Interviewer: The target is a WYL domain-containing protein from Bacteroidota, with this sequence: MAAVTPNIQFTLLVKIEGRLREFNFRKRSAQLYDVDTADEKGARFQFNWKEVDGAWEITSLANLPDWIRRNTSSLREKFHEHLL

The starting antibody Fv, numbered sequentially along each chain, is: VH: QVQLQQSDAELVKPGASVKISCKASGYTFKYSFIHWVKQKPEQGLEWIGYIYPGSGKSKYNEKFKGKATLTADKSSSTAYMQLNSLTSEDSAVYFCKMGLIAYWGQGTTLTVSS VL: DIVMTQSQKFMSTSLGNRVSVTCKASQNVGNDVAWFQQKPGQSPKTLIYSATERASGVPDRFTGSGSGTDFTLTINNVQSEDLAEYFCQQISSGTFTFGGGTKLEIK

Backbone model:
Amino acid sequence: MAAVTPNIQFTLLVKIEGRLREFNFRKRSAQLYDVDTADEKGARFQFNWKEVDGAWEITSLANLPDWIRRNTSSLREKFHEHLL
Amino acid sequence: QVQLQQSDAELVKPGASVKISCKASGYTFKYSFIHWVKQKPEQGLEWIGYIYPGSGKSKYNEKFKGKATLTADKSSSTAYMQLNSLTSEDSAVYFCKMGLIAYWGQGTTLTVSS
Amino acid sequence: DIVMTQSQKFMSTSLGNRVSVTCKASQNVGNDVAWFQQKPGQSPKTLIYSATERASGVPDRFTGSGSGTDFTLTINNVQSEDLAEYFCQQISSGTFTFGGGTKLEIK
């Protein structure tokens, strides 16, 4: 039961393959966020962003387009800037 | 296979400075925060701060601003904490750790004695 | 700073018993509490994160519960190797503060 977690949400703008992409984060814990994003056609994609062994990673790559799967380093960099 | 190997124990005099190292292996050093923690028997555990080696930027517990300086060397995969103007209150075991909950170094004992 | 209070500094028990170590936060920290085990002469080891999640390799006899301000680490079927000091830590925001610790003795 995680209903007591404060409702912390924010949007990061990440440049991926020449496009500025919006990633919407909702905190579930200090080590877990739900993330939502969309492509240029409005299709939406959702994934979990989790700290694993000290590094932030996408925990399930199923049904994610390549522009997300191949660019976790850019997402990680922007996320870390947000934390600092 | 992740390891954080800290430098050896130090015995130093009041007023001196010391630099404790934390050499990382088994993961990509620039992607993970390195945190530093102080442990004294009477004060327990205190979070000192963290550094993100990818950018070199750091954040400090206000209590340790001016006392501790965190740096990182990506080429050697080593993080450093310098402690200045040492007093007996700085005598403690200092740990580095990767991330908020992940791996801890073995600790470095600092003894400040006249 | 958020103060984390472990009101029991010492606890004593026998093998096979159940013990509960408590931790109270001075303000709401959601589920952002971790529990650490530190055996004599060793560095801390993470047992629980996000209040209830066991870290990799931690036996299922260790369970975490609570949210908001009141947190509990429960050790079921206490074993001799559980002789240690146990710390909570809030990792929600600001200065990440630790509780004062609870030393578990096994008679």

Designer: All structures and outcomes here are computed predictions about the interface, not measurements.

Interviewer: The first round is VH Y52L. How does it fare against the starting design?

Designer: It is predicted to fare worse. VH Tyr52, in CDR-H2, lies against target His80 and hydrogen-bonds to it. Leucine cannot make that bond, which may matter in this setting, but the variant has no reliable modelled position to confirm it.

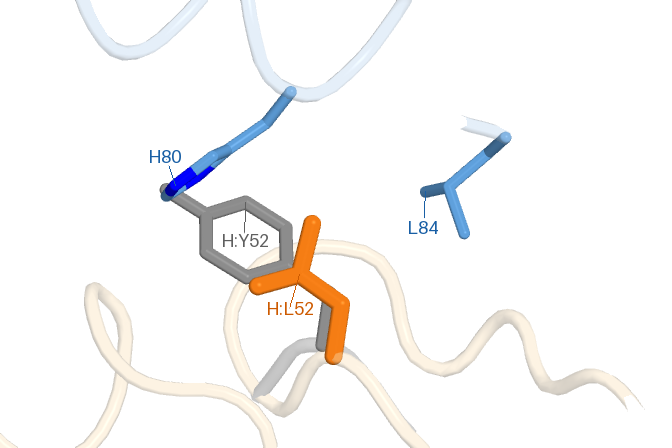
VH Y52L is shown with target His80 and Leu84, with the old side chain gray, the new one orange and target residues blue. Throughout, dashed lines are the polar contacts of just the one model drawn; the discussion ignores those that don't recur across predictions.

Interviewer: True or false: VH Y103L would outperform the best design so far.

Designer: False, it is expected to underperform. VH Tyr103, in CDR-H3, rests against target Asp53. A polar aromatic side chain may suit that acidic neighbour better than a purely nonpolar one, though where leucine would sit is uncertain.

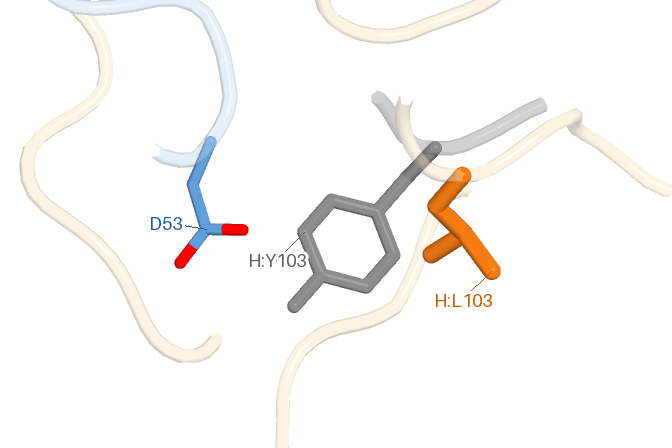
VH Y103L is shown with target Asp53.

Interviewer: If VL G30I were the only difference, would binding remain the same?

Designer: No, predicted binding decreases. VL Gly30, in CDR-L1, just grazes target Val4, Thr5 and Pro6. A branched side chain might crowd that segment or strain the antibody loop, but the variant's placement is too doubtful to tell.

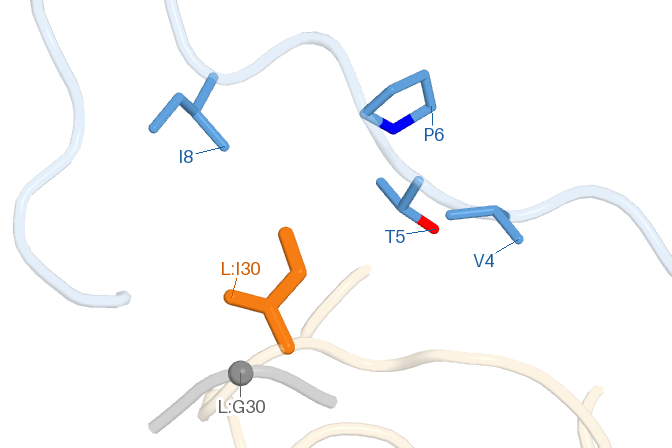
VL G30I is shown with target Val4, Thr5, Pro6 and Ile8.

Interviewer: Rank VH Y52F/S55P plus VL S50R against the best design so far. Which binds more strongly?

Designer: The starting design does, in the prediction. The mutations remove the VH Tyr52 hydroxyl by target His80, put proline at a slight contact with target Leu84, and replace the CDR-L2 serine bonded to target Ser29 with bulky arginine. No dependable complex emerges, and I cannot separate their effects.

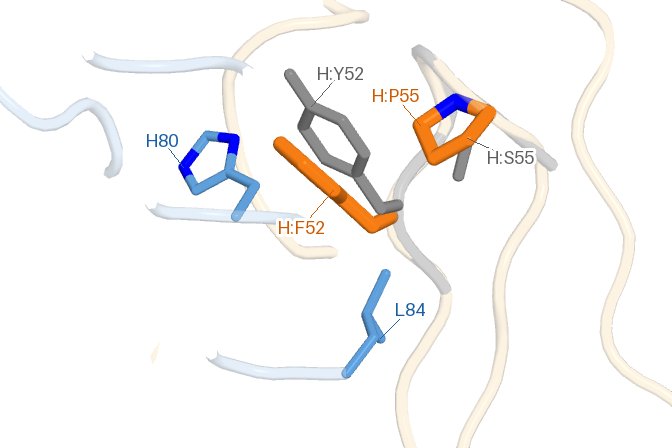
VH Y52F/S55P is laid onto the earlier design's pose, with target His80 and Leu84.

Interviewer: Is binding preserved with VH Y52F alone?

Designer: No, it is predicted to be reduced. Phenylalanine keeps the ring that meets target His80 but lacks the hydroxyl. This suggests the hydrogen bond helps in the starting design, although the new ring's contacts are unresolved.

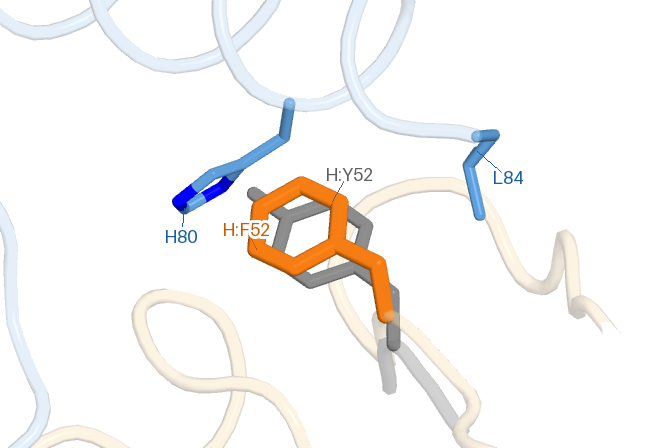
VH Y52F is shown with target His80 and Leu84.

Interviewer: Is VH S32Q/K59Y plus VL G30S tolerated without loss of affinity?

Designer: No, predicted affinity falls. VH Ser32, in CDR-H1, bonds to the backbone of target Gly54, where glutamine may be too long. VH Lys59 only brushes target Leu83, and VL Gly30 is similarly peripheral. With no trustworthy arrangement for the variant, any of the three could be responsible.

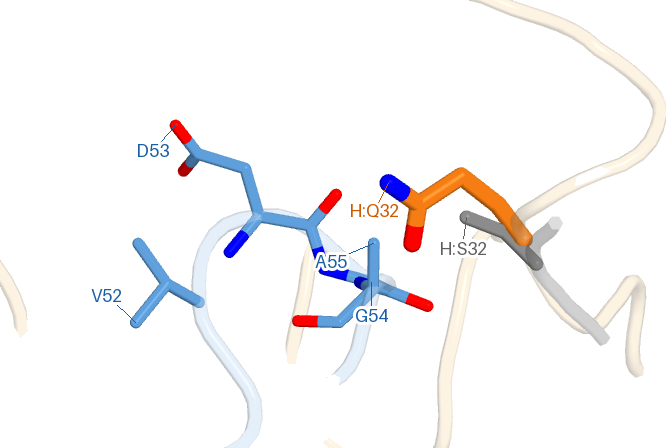
VH S32Q is laid onto the earlier design's pose, with target Val52, Asp53, Gly54 and Ala55.

Interviewer: How does VL I91Q fare?

Designer: It fares better in the prediction and becomes the best design so far. In CDR-L3, isoleucine sits against target Ala30, whereas glutamine hydrogen-bonds to target Gln31, plausibly a better match of amide with amide.

Other contacts shift too. VH Tyr27 meets target Asp53, and VH Ser32 moves its bond from the backbone of target Gly54 to that of Asp53. VH Met98 leaves target Gly54, and VL Tyr49 loses its bond to target Lys50.

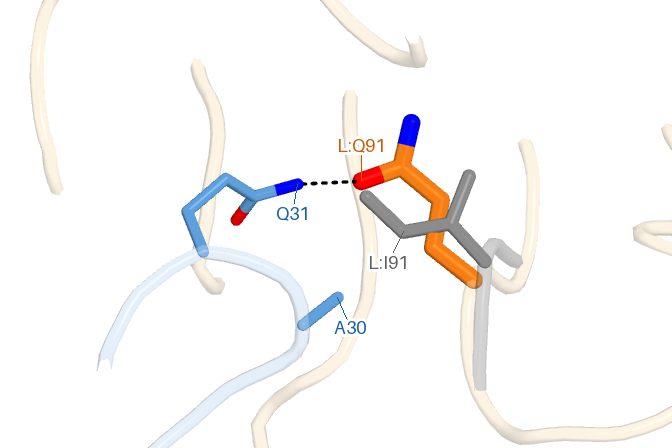
VL I91Q is shown with target Ala30 and Gln31.

Interviewer: True or false: adding VH S58D and VL D32E/Y49F would improve on that design.

Designer: False, it is predicted to do far worse. VL Asp32 forms a salt bridge with target Lys27, nestles against Ser29 and Ala30, and bonds to the Ala30 backbone. Glutamate's extra length could upset that fit. However, framework VL Tyr49 also loses its hydroxyl beside target Gln31, and VH Ser58, which has no steady contact, gains a charge. The new geometry is unsettled, so the cause stays open.

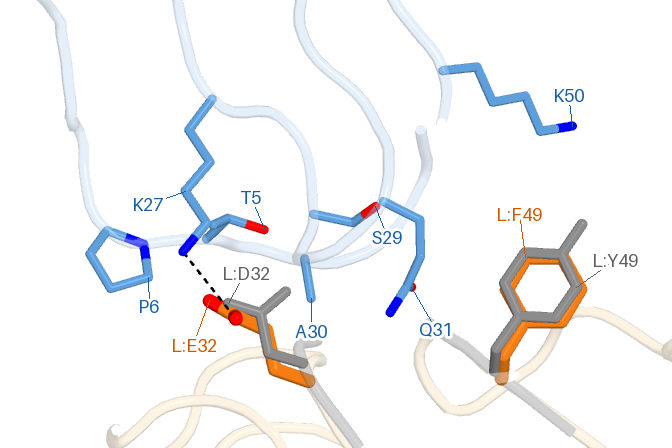
VL D32E/Y49F is shown with target residues including Lys27, Ser29, Ala30, Gln31 and Lys50.

Interviewer: With VH G99I as the only change, would binding stay the same?

Designer: No, it is expected to drop sharply. VH Gly99, in CDR-H3, lightly touches target Glu51 and Gly54. Isoleucine cannot be placed with confidence, but the loop may need glycine's small size or backbone freedom.

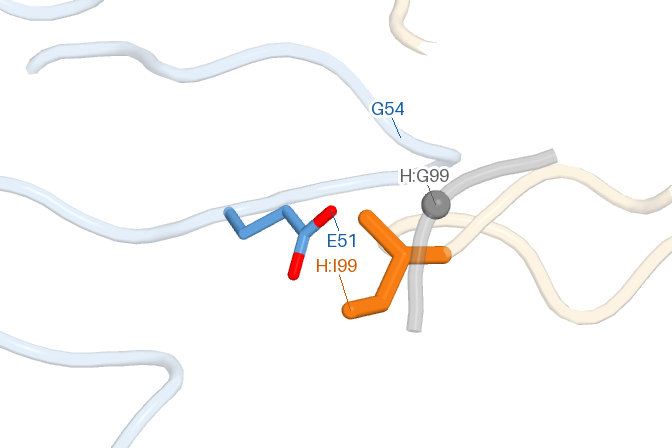
VH G99I is laid onto the earlier design's pose, with target Glu51 and Gly54.

Interviewer: Which binds more strongly, VH Y31D or the best design so far?

Designer: The variant appears stronger in the prediction, so it is kept alongside VL I91Q. In CDR-H1, tyrosine leans on Arg76 in a target helix. Aspartate keeps that contact and adds a salt bridge, and pairing opposite charges is a likely source of the gain.

Meanwhile, VH Ser32 returns its bond to the target Gly54 backbone, though it packs less there. VH Met98 regains target Gly54, and VH Tyr27 leaves target Asp53.

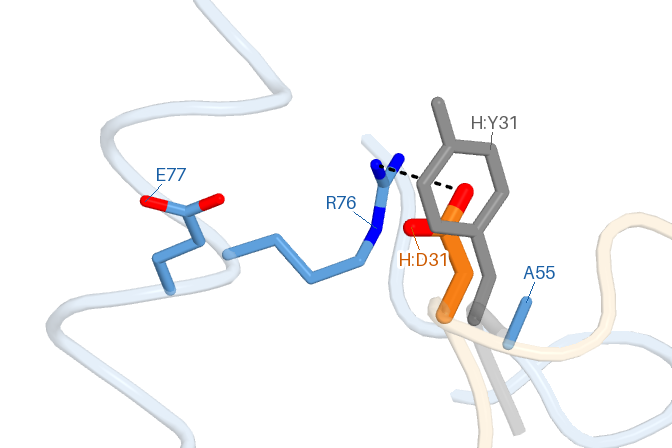
VH Y31D is shown with target Ala55, Arg76 and Glu77.

Interviewer: Is binding preserved with VH Y52T/S58I plus VL Y49L?

Designer: No, predicted binding is greatly reduced. The mutations remove the VH Tyr52 ring from target His80 and the VL Tyr49 ring from target Gln31, and enlarge VH Ser58 near target Leu84. Without a credible model of the complex, I cannot assign the loss to any one of them.

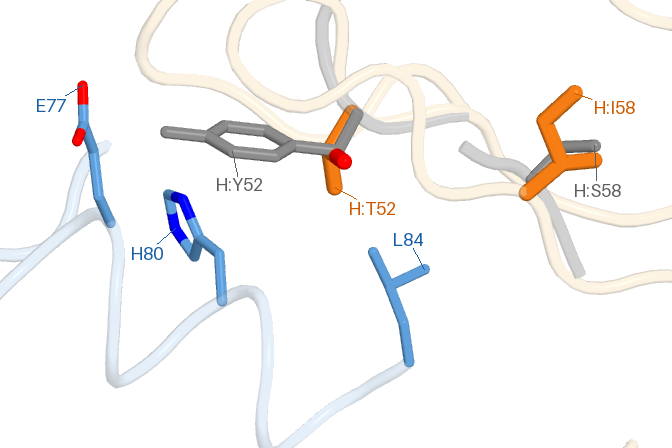
VH Y52T/S58I is laid onto the earlier design's pose, with target Glu77, His80 and Leu84.

Interviewer: Is VL Q91T tolerated without losing affinity?

Designer: No, the computed loss is large. VL Gln91 hydrogen-bonds to target Gln31. Threonine's contacts are uncertain, but it is shorter and, like the original isoleucine, branches near the backbone and lacks an amide. This position seems to need both reach and polarity.

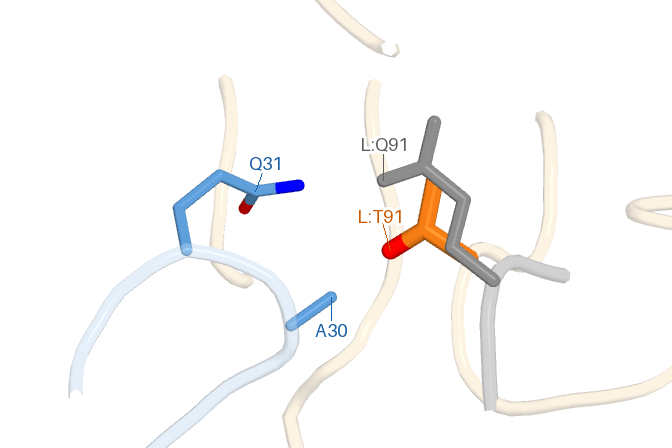
VL Q91T is shown with target Ala30 and Gln31.

Interviewer: How does VH S58I fare by itself?

Designer: It is predicted to fare worse. Serine and isoleucine both only skim target Leu84 from CDR-H2. Elsewhere, VH Ser32 gains packing against target Gly54, while VH Tyr50 loses a hydrogen bond to the backbone of target Leu83. The cost may therefore be indirect.

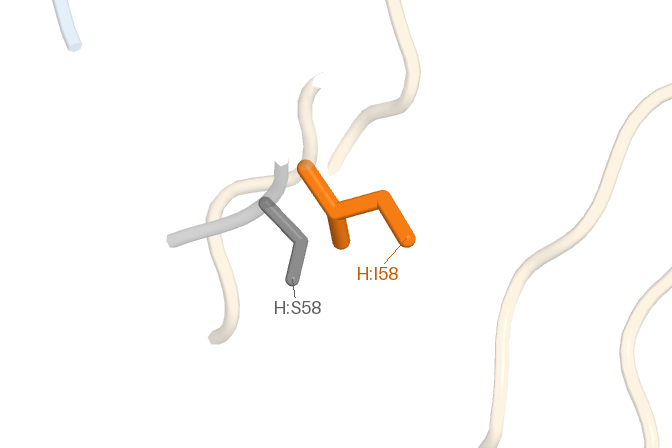
VH S58I is shown, with no target residue close enough to draw.

Interviewer: True or false: VH Y52T/A102S plus VL S50A would outperform the best design so far.

Designer: True, according to the prediction, and all three mutations carry forward. In CDR-H3, VH Ser102 keeps alanine's contact with target Asp53 and adds a bond to the Gly54 backbone, while VH Tyr103 gains a bond to target Asp53.

In exchange, VH Thr52 gives up tyrosine's bond and packing with target His80, and VL Ala50 gives up serine's bonds to target Ser29 and Gln31. VH Ser32 also loses its bond to target Gly54, and VH Phe33 its contact with target Leu84. The new CDR-H3 bonds may outweigh these losses, but no single mutation can take the credit.

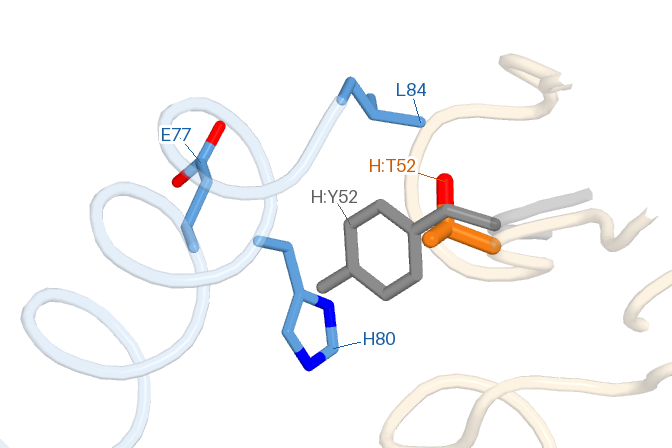
VH Y52T is shown with target Glu77, His80 and Leu84.

Interviewer: If VH S58A were the only difference from that design, would binding remain the same?

Designer: Yes, predicted binding is about the same, and serine stays. Either residue makes only glancing contact with target Leu84. Given the isoleucine result, small size seems to matter more here than the hydroxyl.

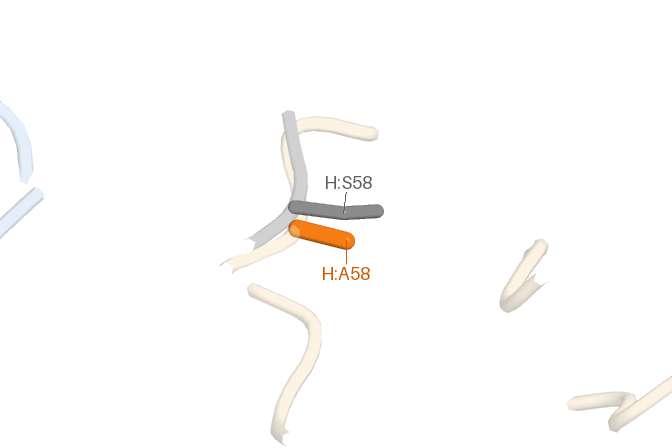
VH S58A is shown, with no target residue near enough to draw.

Interviewer: Rank VH Y50K against the best design so far. Which is stronger?

Designer: The variant is predicted to be stronger and is kept. Like tyrosine, this CDR-H2 lysine bonds to the backbone of target Leu83 and lies against Leu84. VH Lys59 now meets target Leu84 too, and VH Ser32 recovers its bond to target Gly54, while VH Tyr103 loses its bond to target Asp53. A positive charge might suit the end of the target chain, but the contacts at the mutated position do not explain the gain.

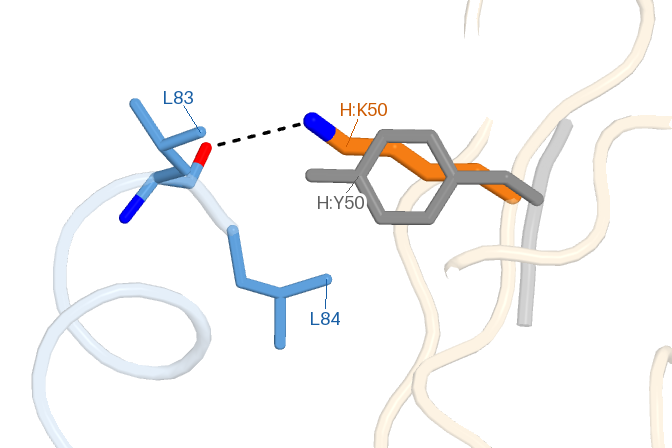
VH Y50K is shown with target Leu83 and Leu84.

Interviewer: Which design is best overall?

Designer: The one carrying VH Y31D/Y50K/Y52T/A102S and VL S50A/I91Q. It is predicted to bind far better than the start, with a confidently modelled interface. Its sequence is: VH: QVQLQQSDAELVKPGASVKISCKASGYTFKDSFIHWVKQKPEQGLEWIGKITPGSGKSKYNEKFKGKATLTADKSSSTAYMQLNSLTSEDSAVYFCKMGLISYWGQGTTLTVSS VL: DIVMTQSQKFMSTSLGNRVSVTCKASQNVGNDVAWFQQKPGQSPKTLIYAATERASGVPDRFTGSGSGTDFTLTINNVQSEDLAEYFCQQQSSGTFTFGGGTKLEIK

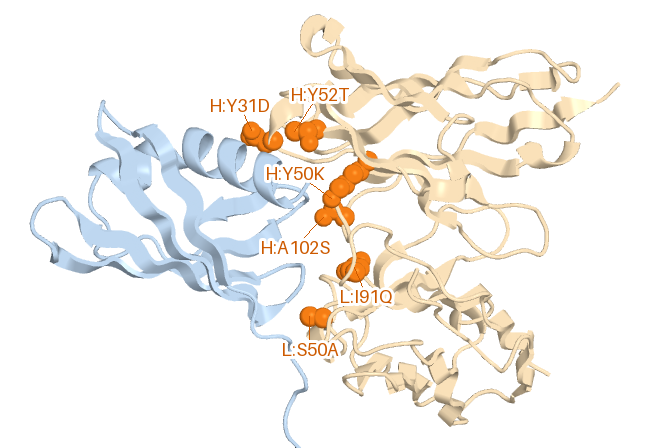
The whole final complex is shown with the target pale blue, the binder pale orange and side chains that differ from the start as orange spheres.

Interviewer: What does this target want from a binder?

Designer: The predictions favor well-placed polar partners. Single mutations support an acidic VH Asp31 facing target Arg76, the long amide of VL Gln91 reaching target Gln31, and VH Lys50 beside target Leu83 and Leu84.

Around these, the modelled interface uses aromatic VH Phe33 against target His80 and Leu83, with VH Lys57 and Lys59 along target Leu84. VH Ser32, Met98, Ser102 and Tyr103 hold the target's Asp53 and Gly54 loop, with the small serines bonding to its backbone. VL Asn31 and Asp32 engage target Lys27 through Ala30, while VL Tyr49 and VH Ile101 flank target Gln31.

The predictions disfavor isoleucine in place of the small VH Gly99, VH Ser58 or VL Gly30, leucine in place of VH Tyr103, and threonine in place of VL Gln91. They also call for care with VH Tyr52: leucine or phenylalanine alone does worse, while threonine appears in both a losing and a winning combination, so it is best judged together with the mutations that accompany it.